Q: The target is a DUF7344 domain-containing protein from Halobellus: MVYSRNGADSSAERREDSEQLADDQLYQALASRTRRRLLFFLLDEKESTVETVATVLAGWNADETGSMSTAADRDKILLELSHNHLPRLEEAGLLSYDRQGGDLRIERLDPLLAALVSKSVDSERMPES

The starting design is a 63-residue minibinder: MFEAFLEVFESKGGSNDPGFQFMLHVIKKYRRWVRENGRELTEEEVEEFVEEAYEEFLEELSQ

Predicted starting complex, target first:
Amino acid sequence: MVYSRNGADSSAERREDSEQLADDQLYQALASRTRRRLLFFLLDEKESTVETVATVLAGWNADETGSMSTAADRDKILLELSHNHLPRLEEAGLLSYDRQGGDLRIERLDPLLAALVSKSVDSERMPES
Amino acid sequence: MFEAFLEVFESKGGSNDPGFQFMLHVIKKYRRWVRENGRELTEEEVEEFVEEAYEEFLEELSQ
């Protein structure tokens, strides 16, 4: 029989398991340059759509490769967002994704985390290339 | 949750890209600051803190 005072121990155990899962998921979410750029855009816009984000990211990729963005490039990114990036970010608790309408909303992030994401993306632009 | 994230992030080394390395730098600086000051940053303090860490990071890259 578990005592009511053992609730603190249960909370600690759940907290450790939750933190371990969240740590892995958050680390995986933030390790991707594409996902950091996605978050950066949403931190500024607050709300958007999968289609808009795909357009923005396609343009970013085109700049990096010195190529022109095509409809096929955007469609490929849209699939990658829907099947990979957005599920990972949603699982990590960083955004809400309404699959029916394609709506995206940034979650409340710790202020330091939000600043980290924003400045990390800005640091990639500083090399003047 | 956030504190546990910082520990895992720091221990894994992460990606080699500059954006990730900058985040690691700030995380280490933040943990030291909290330890020394006994409180978390306010929202108003975060912007200056991150800007200061960014300048430090750039200086380290130039070495």
């Amino acid at each position: 029989m578990v005592y009511s005072r053992n609730g603190a121990d249960s909370s600690a155990e759940r907290r450790e398991d939750s933190e371990q899962l969240a740590d892995d998921q958050l680390y995986q979410a933030l390790a991707s340059r594409t996902r950091r750029r996605l978050l950066f855009f949403l931190l500024d816009e607050k709300e958007s759509t999968v289609e808009t984000v795909a357009t923005v990211l396609a343009g970013w990729n085109a700049d990096e490769t010195g190529s022109m963005s095509t409809a096929a490039d955007r469609d490929k990114i849209l699939l990658e967002l829907s099947h990979n990036h957005l599920p990972r970010l949603e699982e990590a608790g960083l955004l809400s994704y309404d699959r029916q309408g394609g709506d995206l909303r940034i979650e409340r992030l710790d202020p330091l985390l939000a600043a980290l994401v924003s400045k990390s993306v800005d640091s990639e632009r500083m090399p003047e290339s | 949750m956030f504190e546990a994230f910082l520990e895992v992030f720091e221990s894994k080394g992460g990606s080699n890209d500059p954006g990730f390395q900058f985040m690691l730098h700030v995380i280490k600086k933040y943990r030291r600051w909290v330890r020394e000051n006994g409180r978390e940053l306010t929202e108003e303090e975060v912007e200056e803190f991150v800007e200061e860490a960014y300048e430090e990071f750039l200086e380290e890259l130039s070495q």

How does it sit?

A: Mainly on its second and third helices, which cover the target helix running through Leu112, Leu116 and Lys119. Binder Asp17 and Glu51 form salt bridges with target Arg36 and Lys119. All structures and outcomes here are computed, not measured.

Q: The first candidate changes Phe5 to Leu and Tyr54 to Ile. Phe5 grazes target Tyr27, and Tyr54 rests on target Lys119 and Ser123. What happens?

A: Predicted binding is weaker, with no reliable placement of the binder. Smaller aliphatic side chains may cover less surface than the rings, though either substitution could be responsible. The start remains the reference, the design to beat.

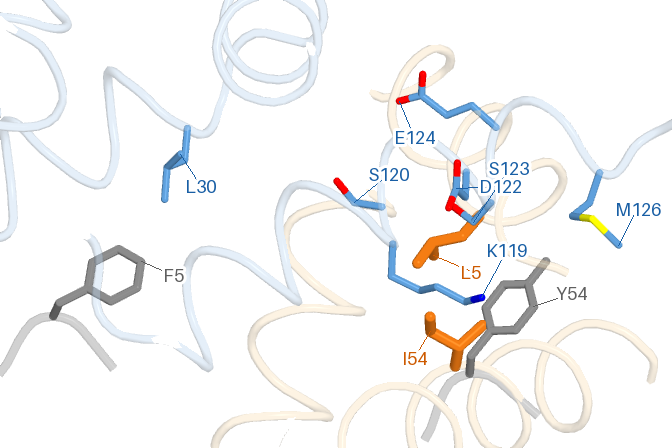
Phe5 to Leu and Tyr54 to Ile on the earlier pose, with old side chains gray, new ones orange and target residues, including Leu30, Lys119 and Ser123, blue. Only one of the repeated predictions is pictured each time, with dashes for its possible hydrogen bonds; the text counts only contacts that most of the models share.

Q: What about Phe2 to Trp, Asp17 to Trp and Glu51 to Gln? Phe2 has no stable contact, while the others make those salt bridges.

A: This candidate is predicted to bind more weakly, and its pose is uncertain. Removing the negative partners of target Arg36 and Lys119 is a plausible cause.

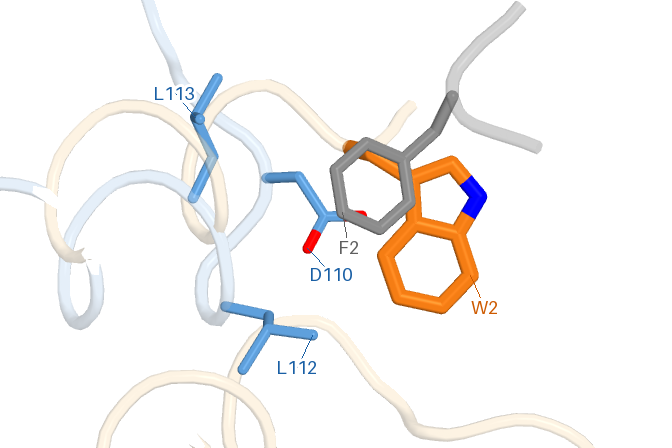
Phe2 to Trp, overlaid on the earlier pose near target Asp110, Leu112 and Leu113.

Q: Suppose the substitutions are Phe2 to Leu and Phe22 to Leu, where Phe22 lies against target Lys119 and Ser120?

A: Predicted binding is far stronger, and this becomes the reference. The binder shifts: Leu2 meets target Asp110 and Leu113, and Leu22 meets target Lys119 and Ser123. Binder Phe5 and Leu6 also reach target Leu113 and Leu112, respectively. Together, the smaller side chains seem to let the first helix settle onto a hydrophobic patch.

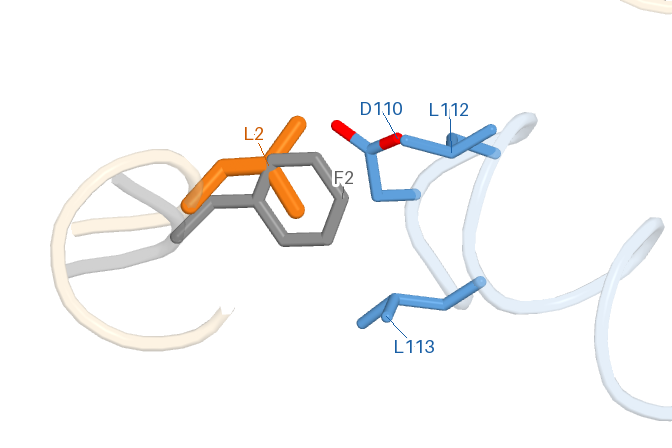
Phe2 to Leu beside target Asp110, Leu112 and Leu113.

Q: Phe5 now nestles among target Leu26, Tyr27, Leu30 and Leu113. How does Phe5 to Ile fare?

A: Modelled binding is much weaker, and no dependable pose emerges. Isoleucine is hydrophobic too, but it is shorter and branches near the backbone, so it probably cannot fill the ring's space.

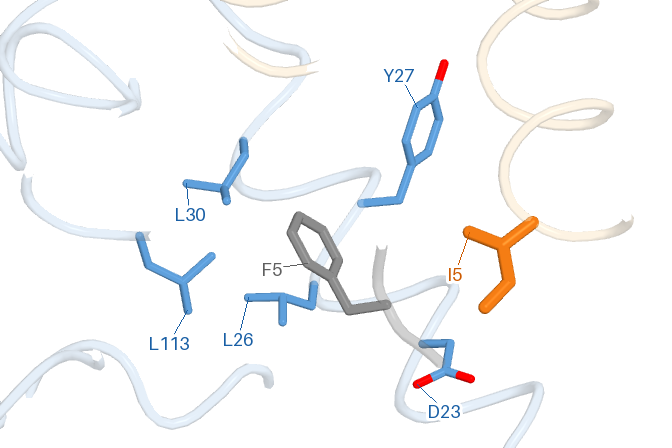
Phe5 to Ile on the earlier pose, among target Leu26, Tyr27, Leu30 and Leu113.

Q: Next come Asp17 to Glu, Met23 to Ser and Leu58 to Phe. Asp17 pairs with target Arg36, Met23 touches target Arg36, Leu116 and Ser120, and Leu58 touches target Met126.

A: The prediction is far weaker binding, without a trustworthy pose. Serine would remove much of the packing at the middle of the interface, although the other substitutions may contribute.

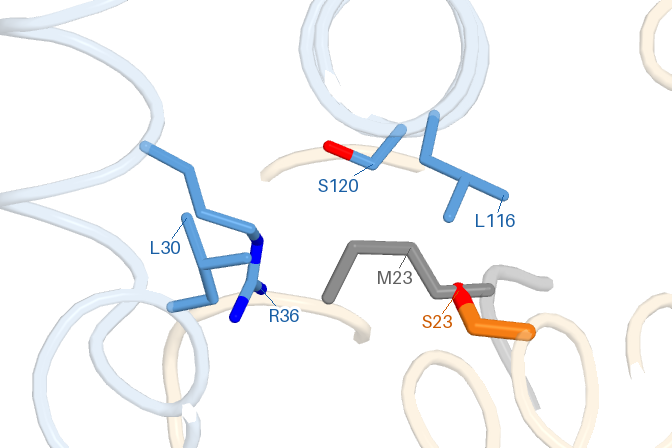
Met23 to Ser on the earlier pose, with target Leu30, Arg36, Leu116 and Ser120.

Q: And Lys12 to Val, Leu22 to Asp and Val26 to Arg? Lys12 pairs with target Asp24 and leans on Tyr27, Leu22 contacts target Lys119 and Ser123, and Val26 covers target Leu116.

A: Binding is expected to be much weaker, and the placement is unresolved. Burying charges where nonpolar side chains sat is likely costly, even with target Lys119 near the new aspartate.

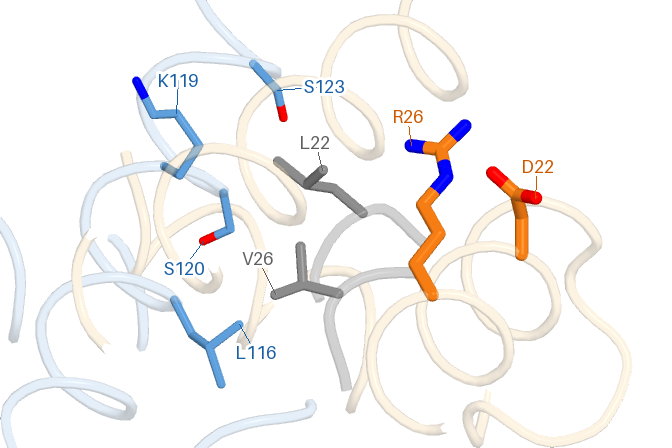
Leu22 to Asp and Val26 to Arg on the earlier pose, facing target Leu116 and Lys119.

Q: Another candidate combines Met23 to Ser with Glu43 to Gln and Leu58 to Ala. Glu43 touches target Pro111, and the other two sit as before.

A: Predicted binding weakens. In a shifted pose, Ser23 touches only target Leu30, Gln43 stays on target Pro111, and Ala58 has no lasting partner. Binder Leu2 and Arg31 gain polar contacts with target Asp23, but Leu2 leaves target Asp110 and Leu113, and Phe5 leaves target Leu30. The gains apparently do not repay the lost packing.

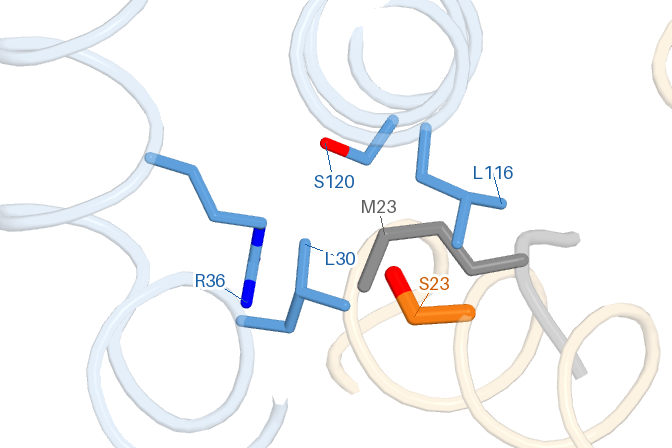
Met23 to Ser amid target Leu30, Arg36, Leu116 and Ser120.

Q: Val8 rests against target Asp23. What does Val8 to Lys do?

A: It gives weaker predicted binding. Lys8 keeps that contact and adds a salt bridge to target Asp24, while binder Leu2 loses target Leu113. A surface charge pair competes with water and may be worth less than the hydrophobic contact.

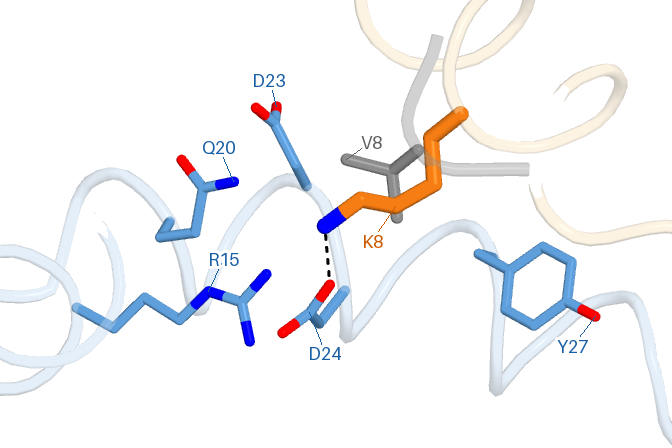
Val8 to Lys near target Asp23 and Asp24.

Q: How about Met23 to Tyr, at the spot against target Arg36, Leu116 and Ser120?

A: Computed binding is far weaker, with no convincing pose. A rigid, bulky ring probably fits poorly where flexible methionine can bend into place.

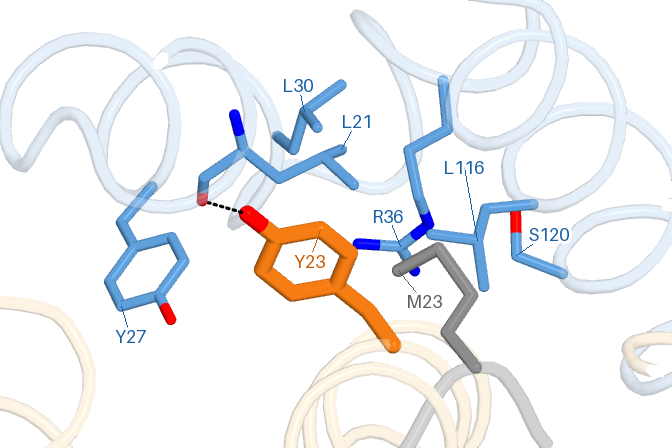
Met23 to Tyr on the earlier pose, surrounded by target Leu30, Arg36, Leu116 and Ser120.

Q: Pro18, at the start of the second helix, only brushes target Ser123. What follows from Pro18 to Ile?

A: Stronger predicted binding, and a new reference. Ile18 lies against target Glu124, so it may extend the packed surface at this edge.

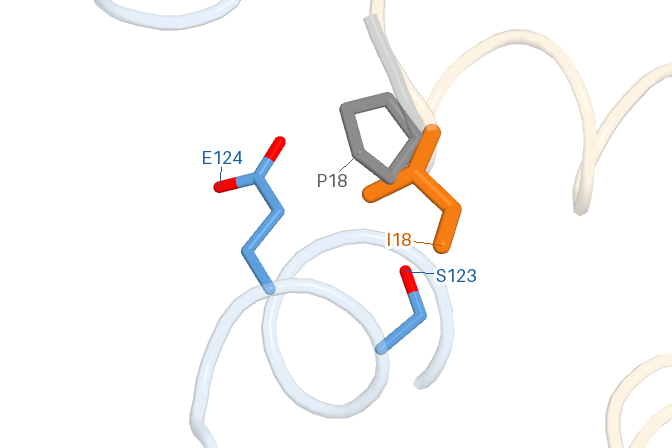
Pro18 to Ile beside target Ser123 and Glu124.

Q: Then take Ala4 to Arg, Ile18 to Thr and Tyr30 to Pro. Ala4 skims target Asp23, Ile18 has that Glu124 contact, and Tyr30 covers target Leu112.

A: Predicted binding becomes much weaker, leaving the pose in doubt. Proline within a helix disrupts backbone hydrogen bonding, which makes it the likeliest cause, though its effect is not isolated.

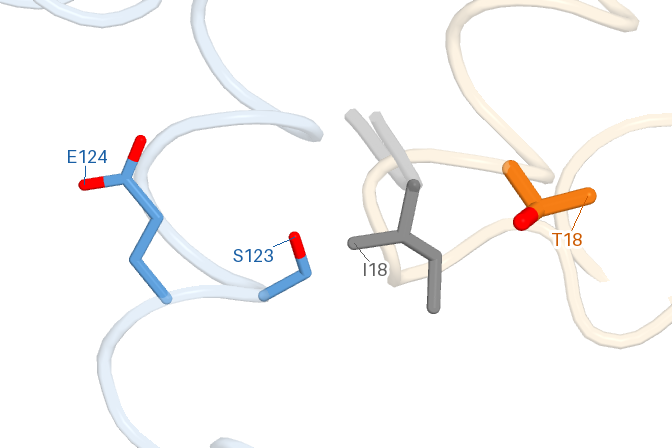
Ile18 to Thr on the earlier pose, next to target Ser123 and Glu124.

Q: What of Lys12 to Gln, Phe20 to Met and Glu43 to Asp? On the target, Lys12 contacts Asp24 and Tyr27, Phe20 contacts Tyr27 and Ala31, and Glu43 contacts Pro111.

A: Binding is predicted to be stronger, so all three carry forward. Gln12 gives up the salt bridge but keeps target Tyr27, Met20 adds target Arg36 to the old contacts, and Asp43 stays on target Pro111. Binder Tyr54 gains a hydrogen bond to the backbone of target Ser123. Methionine's flexible reach may help, but the credit belongs to the set.

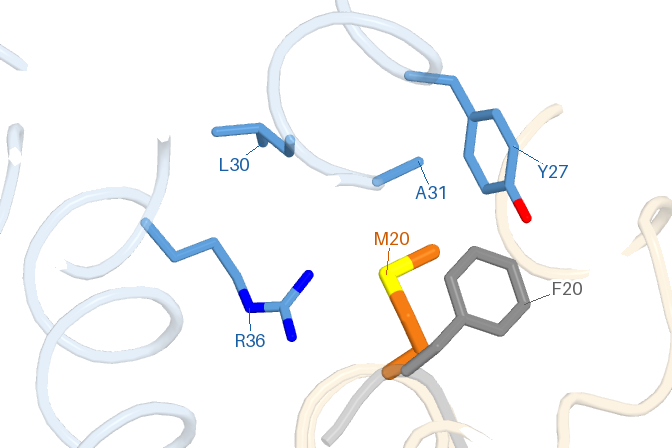
Phe20 to Met with target Tyr27, Ala31 and Arg36.

Q: Now consider Leu2 to Ile, Leu22 to Glu and Ile27 to Ala. Leu2 meets target Asp110, Leu22 meets target Lys119 and Ser123, and Ile27 meets target Leu116.

A: That makes modelled binding far weaker, with no settled pose. Alanine probably leaves target Leu116 less covered, and an acid at binder position 22 may again be a poor replacement for leucine.

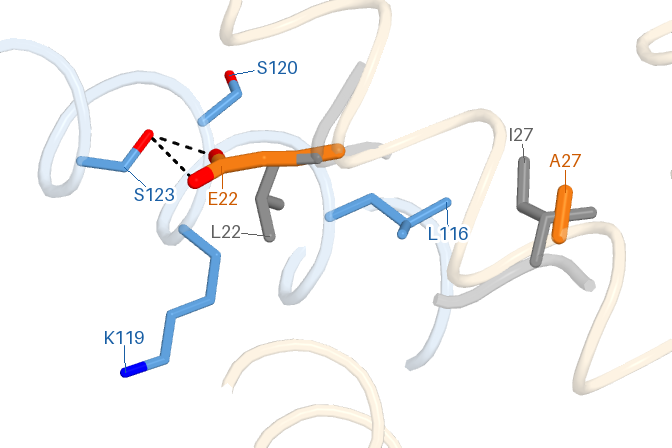
Leu22 to Glu and Ile27 to Ala on the earlier pose, opposite target Leu116 and Lys119.

Q: And Leu6 to Trp, Met20 to Leu and Asp43 to Ala? Leu6 sits on target Leu112, Met20 spans target Tyr27, Ala31 and Arg36, and Asp43 touches target Pro111.

A: Much weaker binding is predicted. The binder moves, Trp6 finds no consistent partner, and Leu20 keeps only target Ala31. Ala43 retains its contact and Met23 gains target Leu30, but Leu2 loses target Asp110, and Phe5 loses target Leu26 and Leu30. The bulky tryptophan may be displacing the first helix.

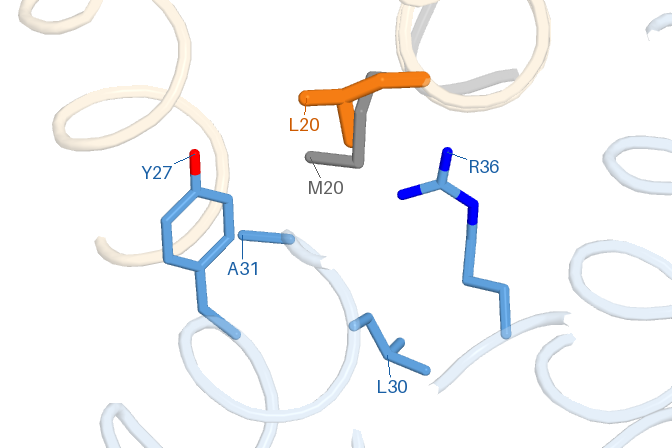
Met20 to Leu near target Tyr27, Ala31 and Arg36.

Q: Leu58 by now hardly reaches target Met126. What does Leu58 to Lys bring?

A: Predicted binding strengthens, making this the reference. Lys58 lies along target Met126, and binder Asp17 is no longer close to the like charge of target Glu124. Closer packing and less repulsion could both contribute.

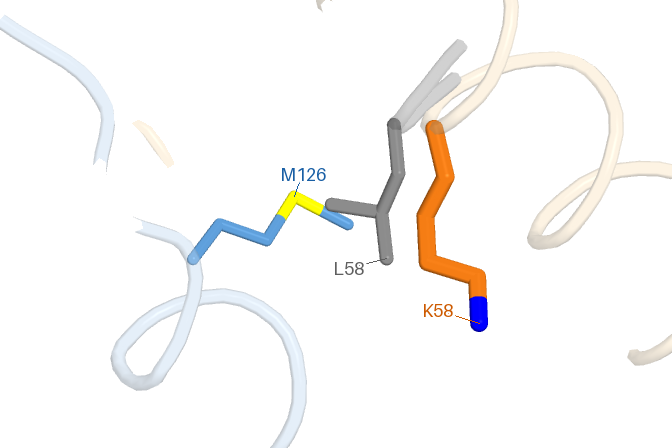
Leu58 to Lys beside target Met126.

Q: How do Glu3 to Arg, Val8 to Asn and Gly14 to Pro turn out? Val8 lightly touches target Asp23, Asp24 and Tyr27, and the others have no regular contact.

A: They give stronger computed binding and join the reference. Asn8 rests on target Asp23 and hydrogen bonds to its backbone and to target Gln20. A short, neutral amide seems to suit this polar edge better than lysine. Arg3 and Pro14 still lack steady contacts, but could act through overall charge or loop stiffness.

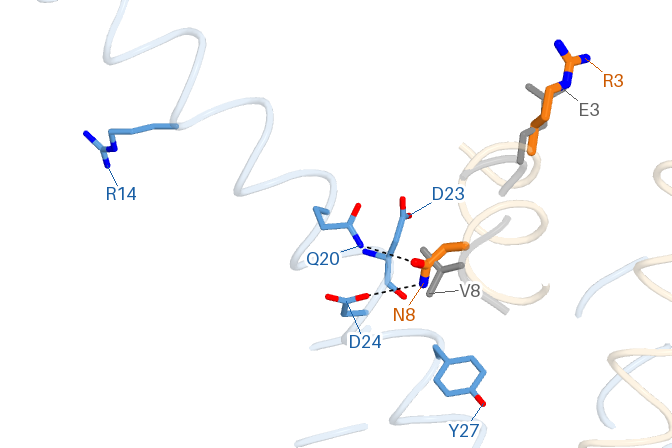
Val8 to Asn and Glu3 to Arg, with target Gln20, Asp23 and Asp24.

Q: What about Met20 to Ala with Met23 to His? Both methionines touch target Arg36, the first also reaching target Tyr27 and Ala31, the second Leu116 and Ser120.

A: Predicted binding is far weaker, and the binder cannot be placed reliably. One side chain shrinks and the other becomes a polar ring, probably undoing the central packing.

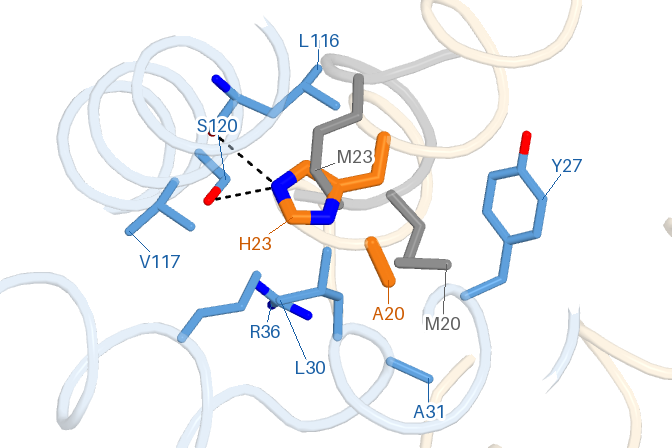
Met20 to Ala and Met23 to His on the earlier pose, by target Tyr27, Arg36 and Leu116.

Q: Suppose the candidate has Leu6 to Ala, Trp33 to Phe and Ser62 to Ala? Only Leu6 consistently touches the target, at Leu112.

A: Predicted binding is about the same, so the reference stays. None of the new residues holds a contact, suggesting that the one made by Leu6 is dispensable.

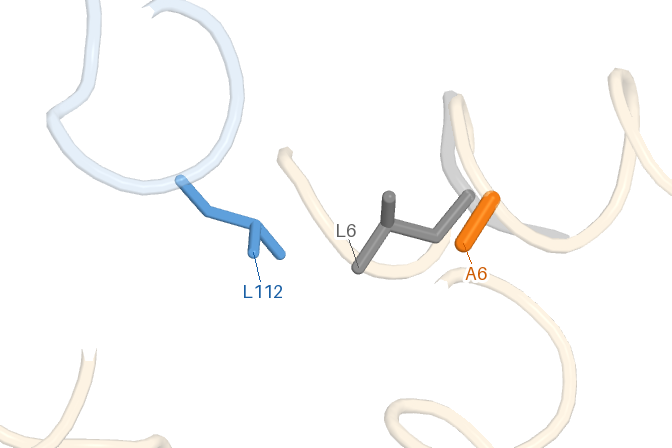
Leu6 to Ala next to target Leu112.

Q: And Asp43 to Thr, where the aspartate rests on target Pro111?

A: Expected binding is essentially unchanged, and Asp43 is kept. Threonine touches the same proline, so that contact appears not to need a charge.

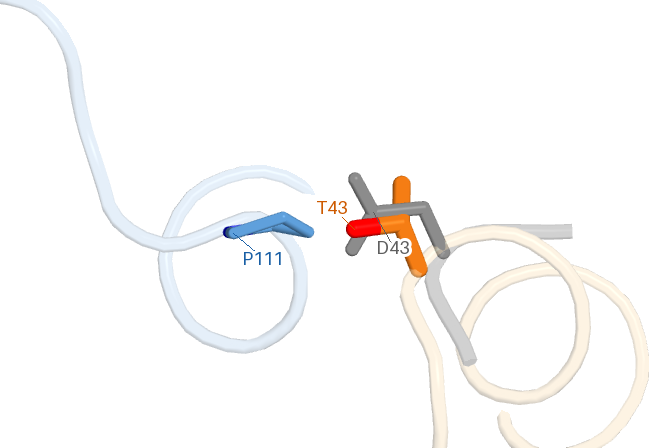
Asp43 to Thr next to target Pro111.

Q: Which design comes out best overall?

A: The one carrying Leu2, Arg3, Asn8, Gln12, Pro14, Ile18, Met20, Leu22, Asp43 and Lys58. Its predicted binding is far stronger than the start's, with a confidently modelled interface. Its sequence is: MLRAFLENFESQGPSNDIGMQLMLHVIKKYRRWVRENGRELTDEEVEEFVEEAYEEFKEELSQ

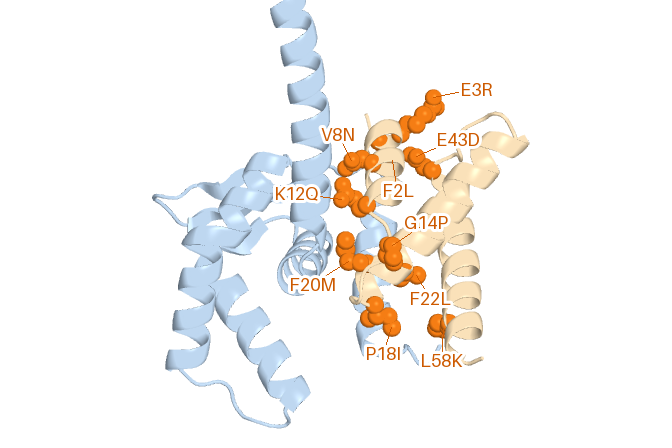
The final complex, with the target pale blue, the binder pale orange and side chains that differ from the start as orange spheres.

Q: So what does this target want from a binder?

A: The predictions favor closely fitted hydrophobic packing. That means an aromatic Phe5 against target Leu26, Leu30 and Leu113, flexible Met20 and Met23 around target Arg36, and Val26, Ile27 and Tyr30 over target Leu116 and Leu112. Leucines at binder positions 2 and 22 are favored as a pair over phenylalanines.

Around that core, the favored design has Asn8 hydrogen bonding to target Gln20 and Asp23, Asp17 and Glu51 pairing with target Arg36 and Lys119, Ile18 and Tyr54 beside target Ser123, and lysine at position 58. Binder position 6 tolerates alanine, and 43 tolerates threonine.

The predictions argue against isoleucine at binder position 5, lysine at 8 and tyrosine at 23. Less certainly, since the substitutions come in groups, they also disfavor shrinking the methionines, charges at 22 or 26, tryptophan at 6 and proline within the second helix.